# Side-chain edits at a nanobody interface with a ribonucleoside-triphosphate reductase-like protein

## The starting design

The starting design was a 116-residue nanobody (VHH) modelled against a ribonucleoside-triphosphate reductase-like protein from an unclassified Candidatus Bathyarchaeota. All structures were computer-generated, and effects on binding were predicted from them rather than measured.

Target sequence: MRIKGFVDLSMVDWDGHVVSVVWTPGCNFRCGFCFNKTLVLKPESLSDVPEEKVLSFLDANRRFLDGICITGGEPTLQPDLDVFCGKVKKLGLKVKLDSNGSNPAVLKSLISRGLIDYVALDVKAPLNPESYGRVTGVSSESLVERVKESISLLMNSGLDYEFRTTVVPGLHSEDDIRMICEDIRGAKRYVLQVYRPGDTIDPSFKMLKPPSREFMLKLAEIASKYVKEVRVRGLV

Starting design: QLQLVESGGGLVQAGGSLRLSCTASGSVAGMGWFRQGPGKEREFVAYILVDDGSTYYADSVKGRFTISRDNAKNTLYLQMNSLKSEDTAVYYCAANDDGDDYRLVWGKGTRVTVSS

Computed backbone of the complex, before any changes:
């Protein structure tokens, strides 16, 4: 599998777990606020991390680590994601997958084959083409239908999971969060991620301040009416 | 560079208590305690998330150890109660740097010895 980033140990990428983190290249979205600018736009400018280096580290530390988090651009774009997950599972380690939900067939295959243990699925905006286009740069009815399919798949799978929204000032209102929550009502877990300024795909986002603590807590209060477990991450 | 300084290790009798401290020199996203016993591999003990204060414990220490953080002092604590001989280890503070790569940084460790 193509790997462009590797963190050997993280306490902040999977609640209750100590994990390695890997980043895969490429994404089928163009979110202006995305921090993985080079990973998405110019992945060839990044050095490869040999897959064997990652697997050797996991094997040497498998009594210490709980597993791995696979993130990046969009990991489901990697044609050999399932093979890599299988190698990790053979070590007796757990797998968390971050995904934008655009590839429900890949998610279904991974789940049915027991190759992943947890999914963090991004719900970027209210589930309509106009809202998704505004936030992700991709406006398509078929994309939105694939994200809805991924949501339904996870909620019916018996797998542990979270839905996640990065809250960006000027892109997400209270009503946007309410609309998302209506579509994910009864989910196991919903995570509201604070936008933090950085080297973003759209440079205009570099100048945005993070959402206020008060605003994020208000959104969490709204979401708590729909989802029993609501978390806010990235508060300063 | 982010630096972590542990203190509070020592010799204690079984059933006793100790409190470990770790002070970070810079901003961190998460902090935790790990340990390495004699002839053993390093293992997870407990960690705390900076943003919401959520805490997580290894099964072997649940109910006996309490992790906490003083945000103003940028200091992590581990209150260790009902100590057992198997808790004998070098205890390491670890933190994920709050920078772009969330790199893990380790302290030098503090030794805890539990005598029977």
């Amino acid at each position: 599998m193509r790997i462009k980033g590797f963190v050997d140990l993280s306490m902040v990428d999977w609640d209750g777990h100590v994990v390695s983190v890997v980043w895969t290249p490429g994404c089928n979205f163009r979110c202006g606020f995305c921090f993985n600018k080079t990973l998405v736009l110019k992945p060839e400018s990044l050095s490869d991390v040999p897959e064997e280096k990652v697997l050797s580290f996991l094997d040497a530390n498998r009594r210490f680590l709980d597993g791995i988090c696979i993130t990046g651009g969009e990991p489901t774009l990697q044609p050999d994601l399932d093979v890599f997950c299988g190698k990790v599972k053979k070590l007796g380690l757990k797998v968390k997958l971050d995904s934008n939900g655009s590839n429900p067939a890949v998610l279904k295959s991974l789940i049915s084959r027991g190759l992943i243990d947890y999914v963090a699925l991004d719900v970027k905006a209210p589930l309509n083409p106009e809202s998704y286009g505004r936030v992700t740069g991709v406006s398509s009815e078929s994309l939105v239908e694939r994200v809805k399919e991924s949501i339904s798949l996870l909620m019916n799978s018996g797998l542990d999971y979270e839905f996640r929204t990065t809250v960006v000032p000027g892109l997400h209102s209270e009503d946007d969060i309410r609309m998302i929550c209506e579509d994910i009502r009864g989910a196991k877990r919903y995570v509201l991620q604070v936008y933090r300024p950085g080297d973003t795909i759209d440079p205009s986002f570099k100048m945005l301040k993070p959402p206020s603590r008060e605003f994020m807590l208000k959104l969490a209060e709204i979401a708590s009416k729909y989802v029993k477990e609501v978390r806010v991450r990235g508060l300063v | 560079q982010l630096q972590l300084v542990e203190s509070g290790g020592g010799l204690v009798q079984a059933g006793g208590s100790l409190r470990l401290s770790c002070t970070a020199s810079g901003s961190v996203a998460g902090m935790g305690w790990f340990r390495q016993g004699p002839g053993k591999e390093r293992e997870f003990v407990a960690y705390i998330l900076v943003d919401d204060g959520s805490t997580y414990y290894a099964d072997s220490v649940k109910g006996r150890f309490t992790i906490s953080r003083d945000n103003a002092k940028n200091t992590l604590y581990l209150q260790m109660n009902s100590l057992k001989s198997e808790d004998t280890a070098v205890y390491y503070c670890a933190a994920n740097d709050d920078g772009d790569d969330y790199r893990l940084v380790w302290g030098k460790g503090t030794r805890v010895t539990v005598s029977s």

Residues are numbered sequentially along each chain, not by an antibody scheme.

The nanobody sat along the target loop running from D8 to V18. Binder F34, F44, L49 and L104 covered the loop's hydrophobic residues, binder Y47 and N96 hydrogen-bonded to its backbone, and binder Y56 lay against its D15 and G16. Binder F34, R42 and W106 met F64 on a target helix. Binder D51 hydrogen-bonded to the backbone of target G234, and binder D98 formed a salt bridge with target R196.

Each variant carried one edit and was compared with its parent, the best design at that point.

## CDR3 and the edge of CDR2

D100P replaced a CDR3 aspartate that had no consistent contact with the target. With this edit, the binder's predicted hold on the target tightened greatly. The proline rested against target F35, while binder R42 lost its contact with target F64. The ring probably offered the phenylalanine a nonpolar partner and may also have stiffened CDR3. D100P was carried forward.

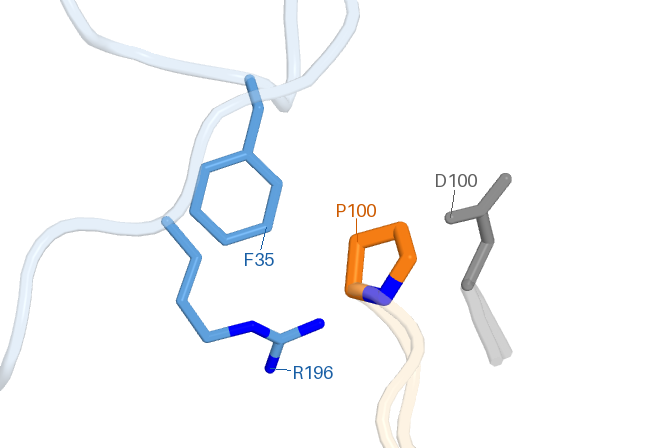
D100P is shown near target F35 and R196, with the old side chain gray, the new one orange and target residues blue. Each close-up shows one of several predicted models, with close polar atoms joined by dashes; the text follows the consensus of the predictions, so the two can differ.

Y56T shortened the tyrosine at the edge of CDR2 that lay against target D15 and G16. Predicted binding fell far below that of the parent, and the edit was dropped. The variant could not be placed reliably on the target. Threonine kept a hydroxyl but probably lacked the reach and flat face needed to cover the backbone around a glycine.

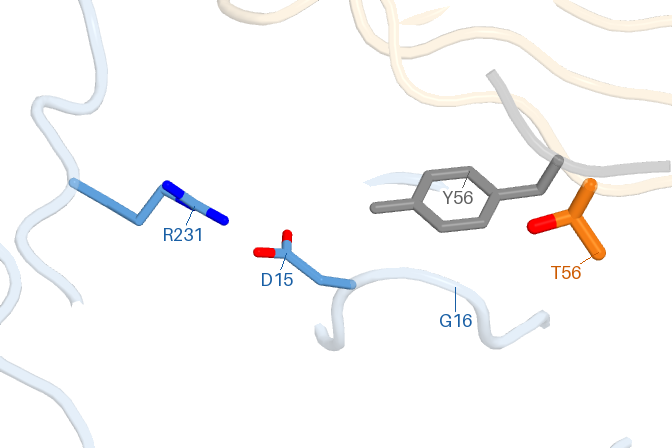
Y56T is shown with target D15, G16 and R231.

Y56P exchanged the same tyrosine, over target D15 and G16, for proline. This variant was predicted to be a much weaker binder than the parent and was set aside. No dependable bound arrangement emerged. Proline may have distorted the backbone, but the simplest explanation for both results at this position was loss of the aromatic side chain.

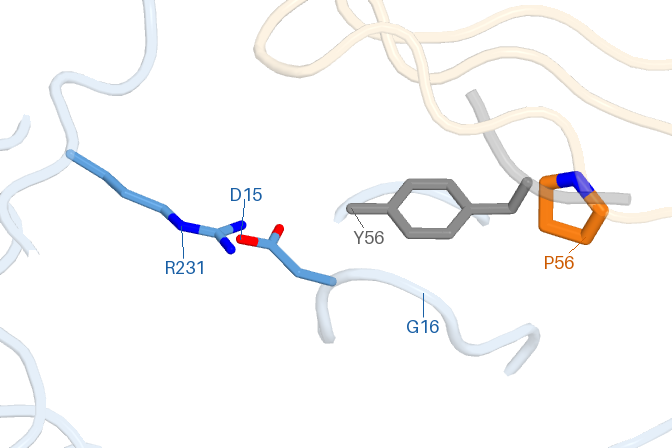
Y56P is shown with target D15, G16 and R231.

N96S altered the asparagine at the base of CDR3, which hydrogen-bonded to the backbone of target L9 and M11 and touched target S10 and V12. The resulting design was computed to bind far more loosely than the parent, so N96 stayed. The modelled complex was too uncertain to interpret. An asparagine amide can donate and accept hydrogen bonds through separate atoms, and the shorter serine probably could not span both backbone sites.

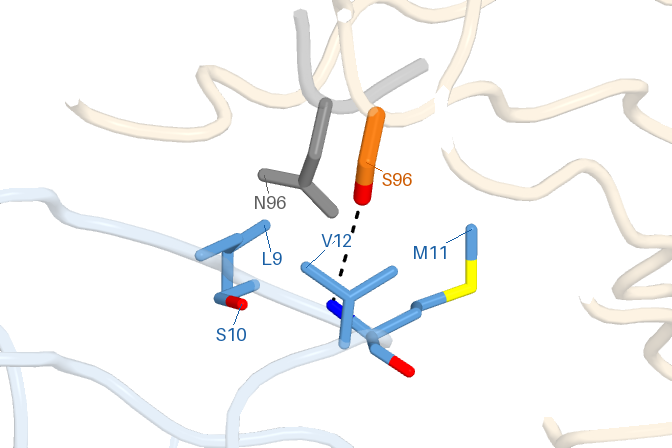
N96S is shown with target L9, S10, M11 and V12.

D98F removed a CDR3 aspartate that held target R196 through a salt bridge and a backbone hydrogen bond. With phenylalanine there, the predicted hold loosened, and the parent was retained. The ring lay against target R196, G234 and V236, and binder D51 gained a hydrogen bond to the backbone of target L235. However, binder F34 lost contact with target F64, and binder N96 lost its bond to target L9. The added packing apparently did not repay these losses and the missing charge pair.

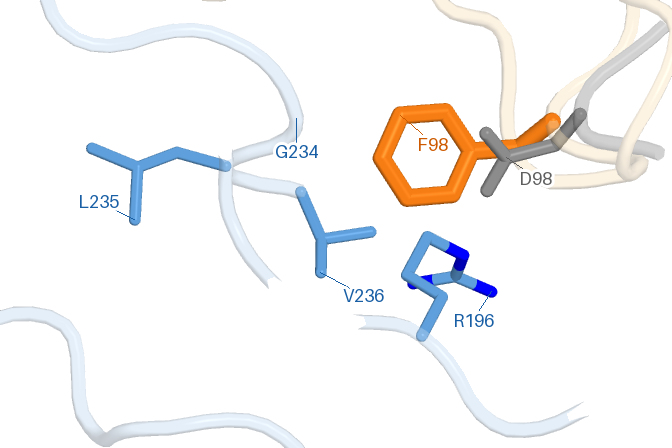
D98F is shown with target R196, G234, L235 and V236.

P100G replaced the proline resting on target F35 with glycine. Computed binding dropped sharply relative to the parent, and proline was kept. Glycine made no lasting contact, and packing was also lost between binder F44 and target V18 and between binder Y102 and target V12. Like the original aspartate, glycine lacked a rigid nonpolar ring, which suggested that proline supplied both a contact and a useful loop shape.

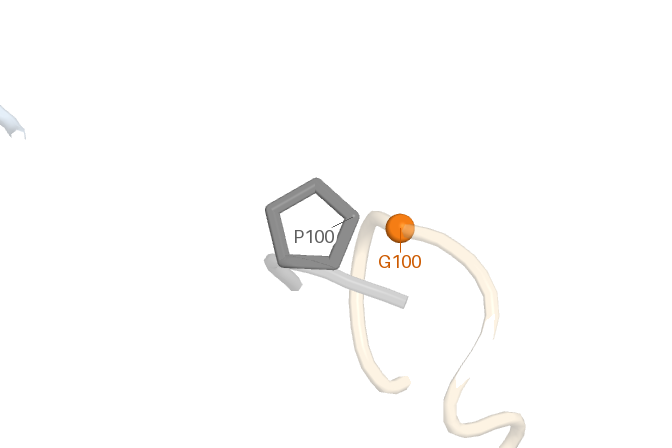
P100G is shown with the parent laid onto the variant's pose and no target residue close enough to draw.

## In and around CDR1 and CDR2

G32M put a long side chain on the strand following CDR1, where glycine only grazed target M11. The variant was predicted to be a far weaker binder than the parent and was discarded. It had no well-defined position on the target. The methionine probably crowded the space occupied by target M11, so the sparse contact of a glycine need not have meant there was room to fill.

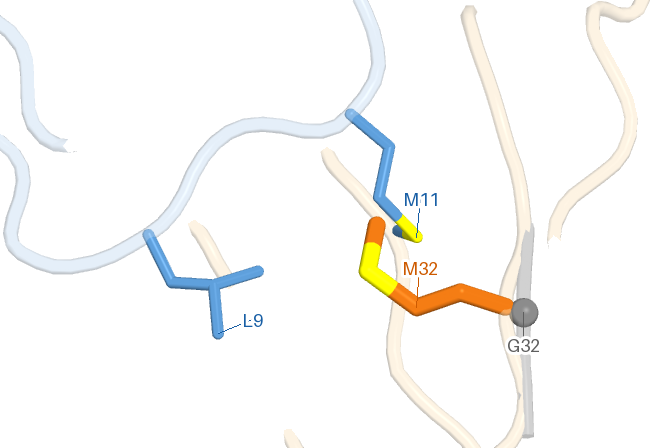
G32M is shown laid onto the parent's pose, with target L9 and M11.

D51S changed a CDR2 aspartate that, in the parent, formed a salt bridge with target R233, hydrogen-bonded to the backbone of target G234 and touched target L235. The result was a far looser binder by prediction, and D51 was retained. No trustworthy complex was obtained. Being neutral and shorter, serine presumably could not engage the arginine and the neighbouring backbone together.

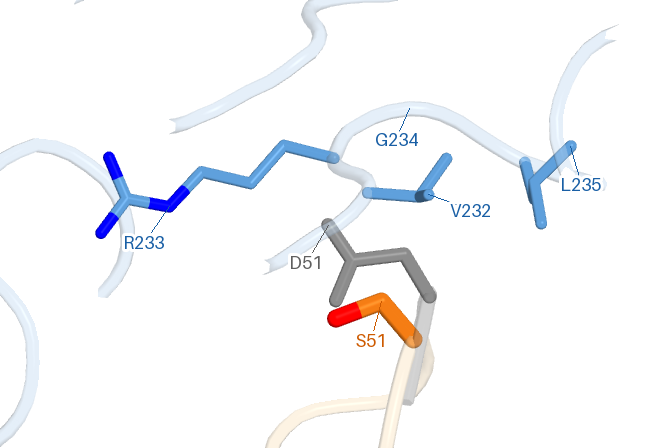
D51S is shown with target V232, R233, G234 and L235.

V28T swapped a CDR1 valine that made no persistent target contact for a polar residue of similar shape. The predicted hold was essentially unchanged, and the edit was not adopted. Threonine also found no regular partner, consistent with a position outside the interface.

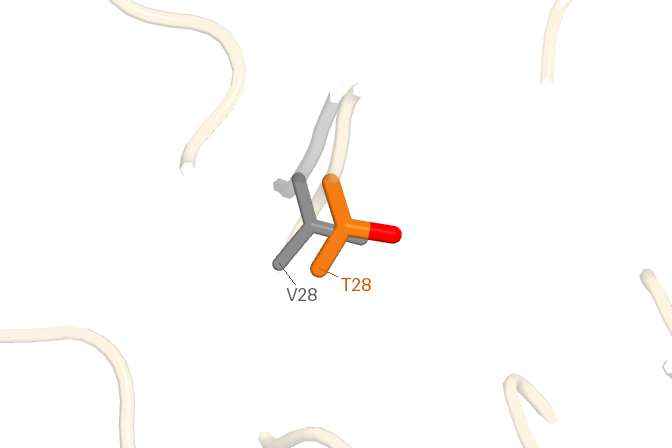
V28T is shown with no target residue close enough to draw.

## CDR3 and the framework along the target loop

Y102H replaced a CDR3 tyrosine that leaned on target V12. Predicted binding rose over that of the parent. Histidine preserved the contact and added a hydrogen bond to target D13. Its smaller ring, with polar nitrogens, probably suited a site where a hydrophobic residue adjoined an acidic one. D100P/Y102H became the parent.

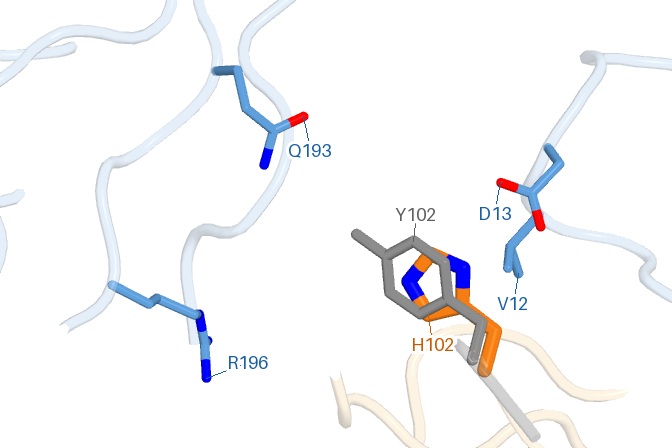
Y102H is shown with target V12, D13, Q193 and R196.

N96F placed an aromatic ring where asparagine bonded to the backbone of target L9 and M11. This variant was expected to bind much more weakly than the parent and was not kept. Its placement on the target was unresolved. Since both a small polar residue and a large nonpolar one fared badly, the position appeared to depend on the size and bonding geometry of the amide.

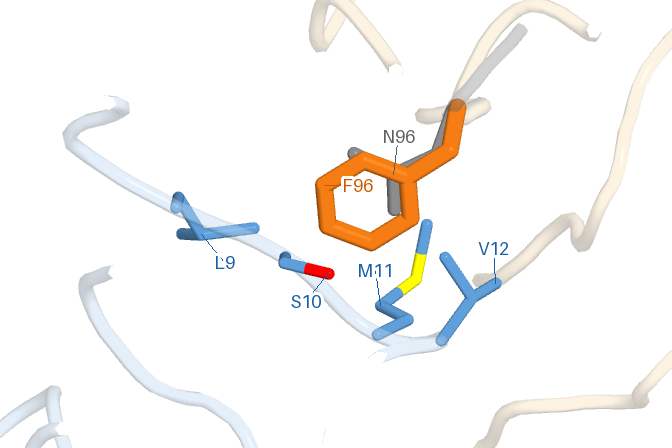
N96F is shown laid onto the parent's pose, with target L9, S10, M11 and V12.

D101G removed a CDR3 side chain that only brushed target V7 and W23. The resulting design was modelled as binding about as tightly as the parent, which stayed in place. Glycine made the same marginal contacts, while binder D51 no longer touched target L235. The side chain at position 101 seemed to contribute little.

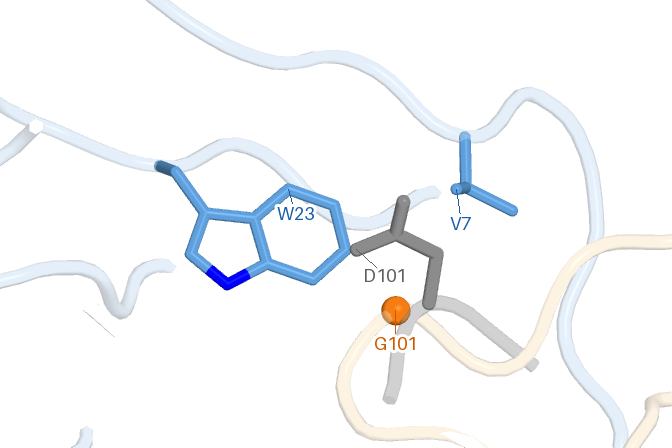
D101G is shown with target V7 and W23.

L104S put a small polar residue near the end of CDR3, where leucine lay against target L9. With serine, the predicted hold tightened. The new residue still touched target L9 and also hydrogen-bonded to target D8. Farther away, binder E41 gained packing and a salt bridge with target R63. Binder A29 and D51 lost packing against target V12 and L235, respectively, and binder H102 lost its bond to target D13. The new polar contacts probably outweighed these losses, perhaps through a small shift of the whole nanobody. L104S was carried forward.

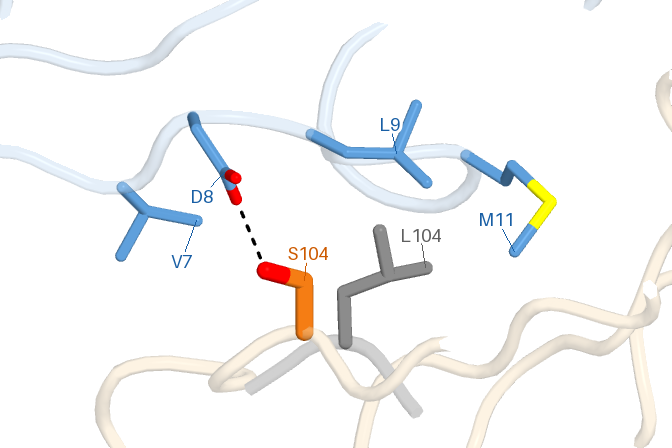
L104S is shown with target V7, D8, L9 and M11.

Y47E changed the framework tyrosine just before CDR2, which covered target M11, G16, H17 and V18 and hydrogen-bonded to the backbone of M11, G16 and H17. Predicted binding went down against the parent, and the edit was rejected. Glutamate kept only the packing against target M11, although binder A29 regained target V12. The likely cost was the loss of the ring's broad surface and the backbone bonds, possibly compounded by a charge beside hydrophobic residues.

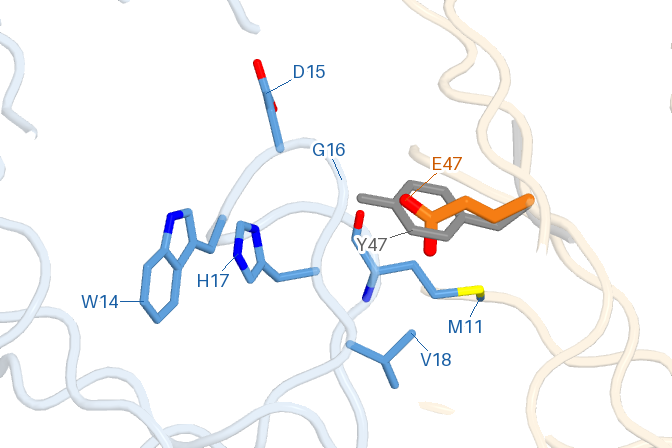
Y47E is shown with target M11, W14, D15, G16, H17 and V18.

## The interface as a whole

The best design overall was D100P/Y102H/L104S. It was predicted to bind far better than the starting design, and its interface was modelled with confidence.

Final design: QLQLVESGGGLVQAGGSLRLSCTASGSVAGMGWFRQGPGKEREFVAYILVDDGSTYYADSVKGRFTISRDNAKNTLYLQMNSLKSEDTAVYYCAANDDGPDHRSVWGKGTRVTVSS

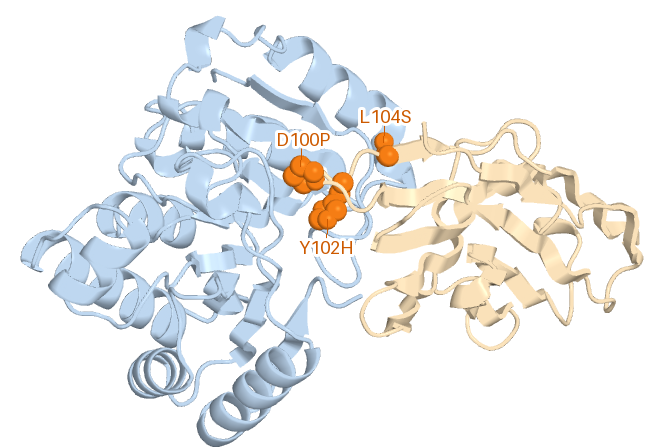
The whole complex is shown with the target pale blue, the binder pale orange and the side chains of D100P/Y102H/L104S as orange spheres.

The predictions favored a binder that bonded to the backbone of the target's D8–V18 loop while covering its nonpolar side chains. On the binder, this meant asparagine at 96, tyrosines at 47 and 56, and glycine at 32, apparently to leave room for target M11. Binder F34, F44, L49 and W106 supplied further hydrophobic packing but were never varied.

Around that core, the predictions favored aspartates at binder positions 51 and 98, near target R233 and R196, although the D98 salt bridge was not among the final design's contacts. They also favored proline at 100 against target F35, histidine at 102 beside target V12, and serine at 104 within reach of target D8. Binder positions 28 and 101 were indifferent to the edits tried. The changes to avoid were replacing the N96 amide, removing the rings at 47, 56 or 100, neutralizing the aspartates at 51 or 98, and adding bulk at 32.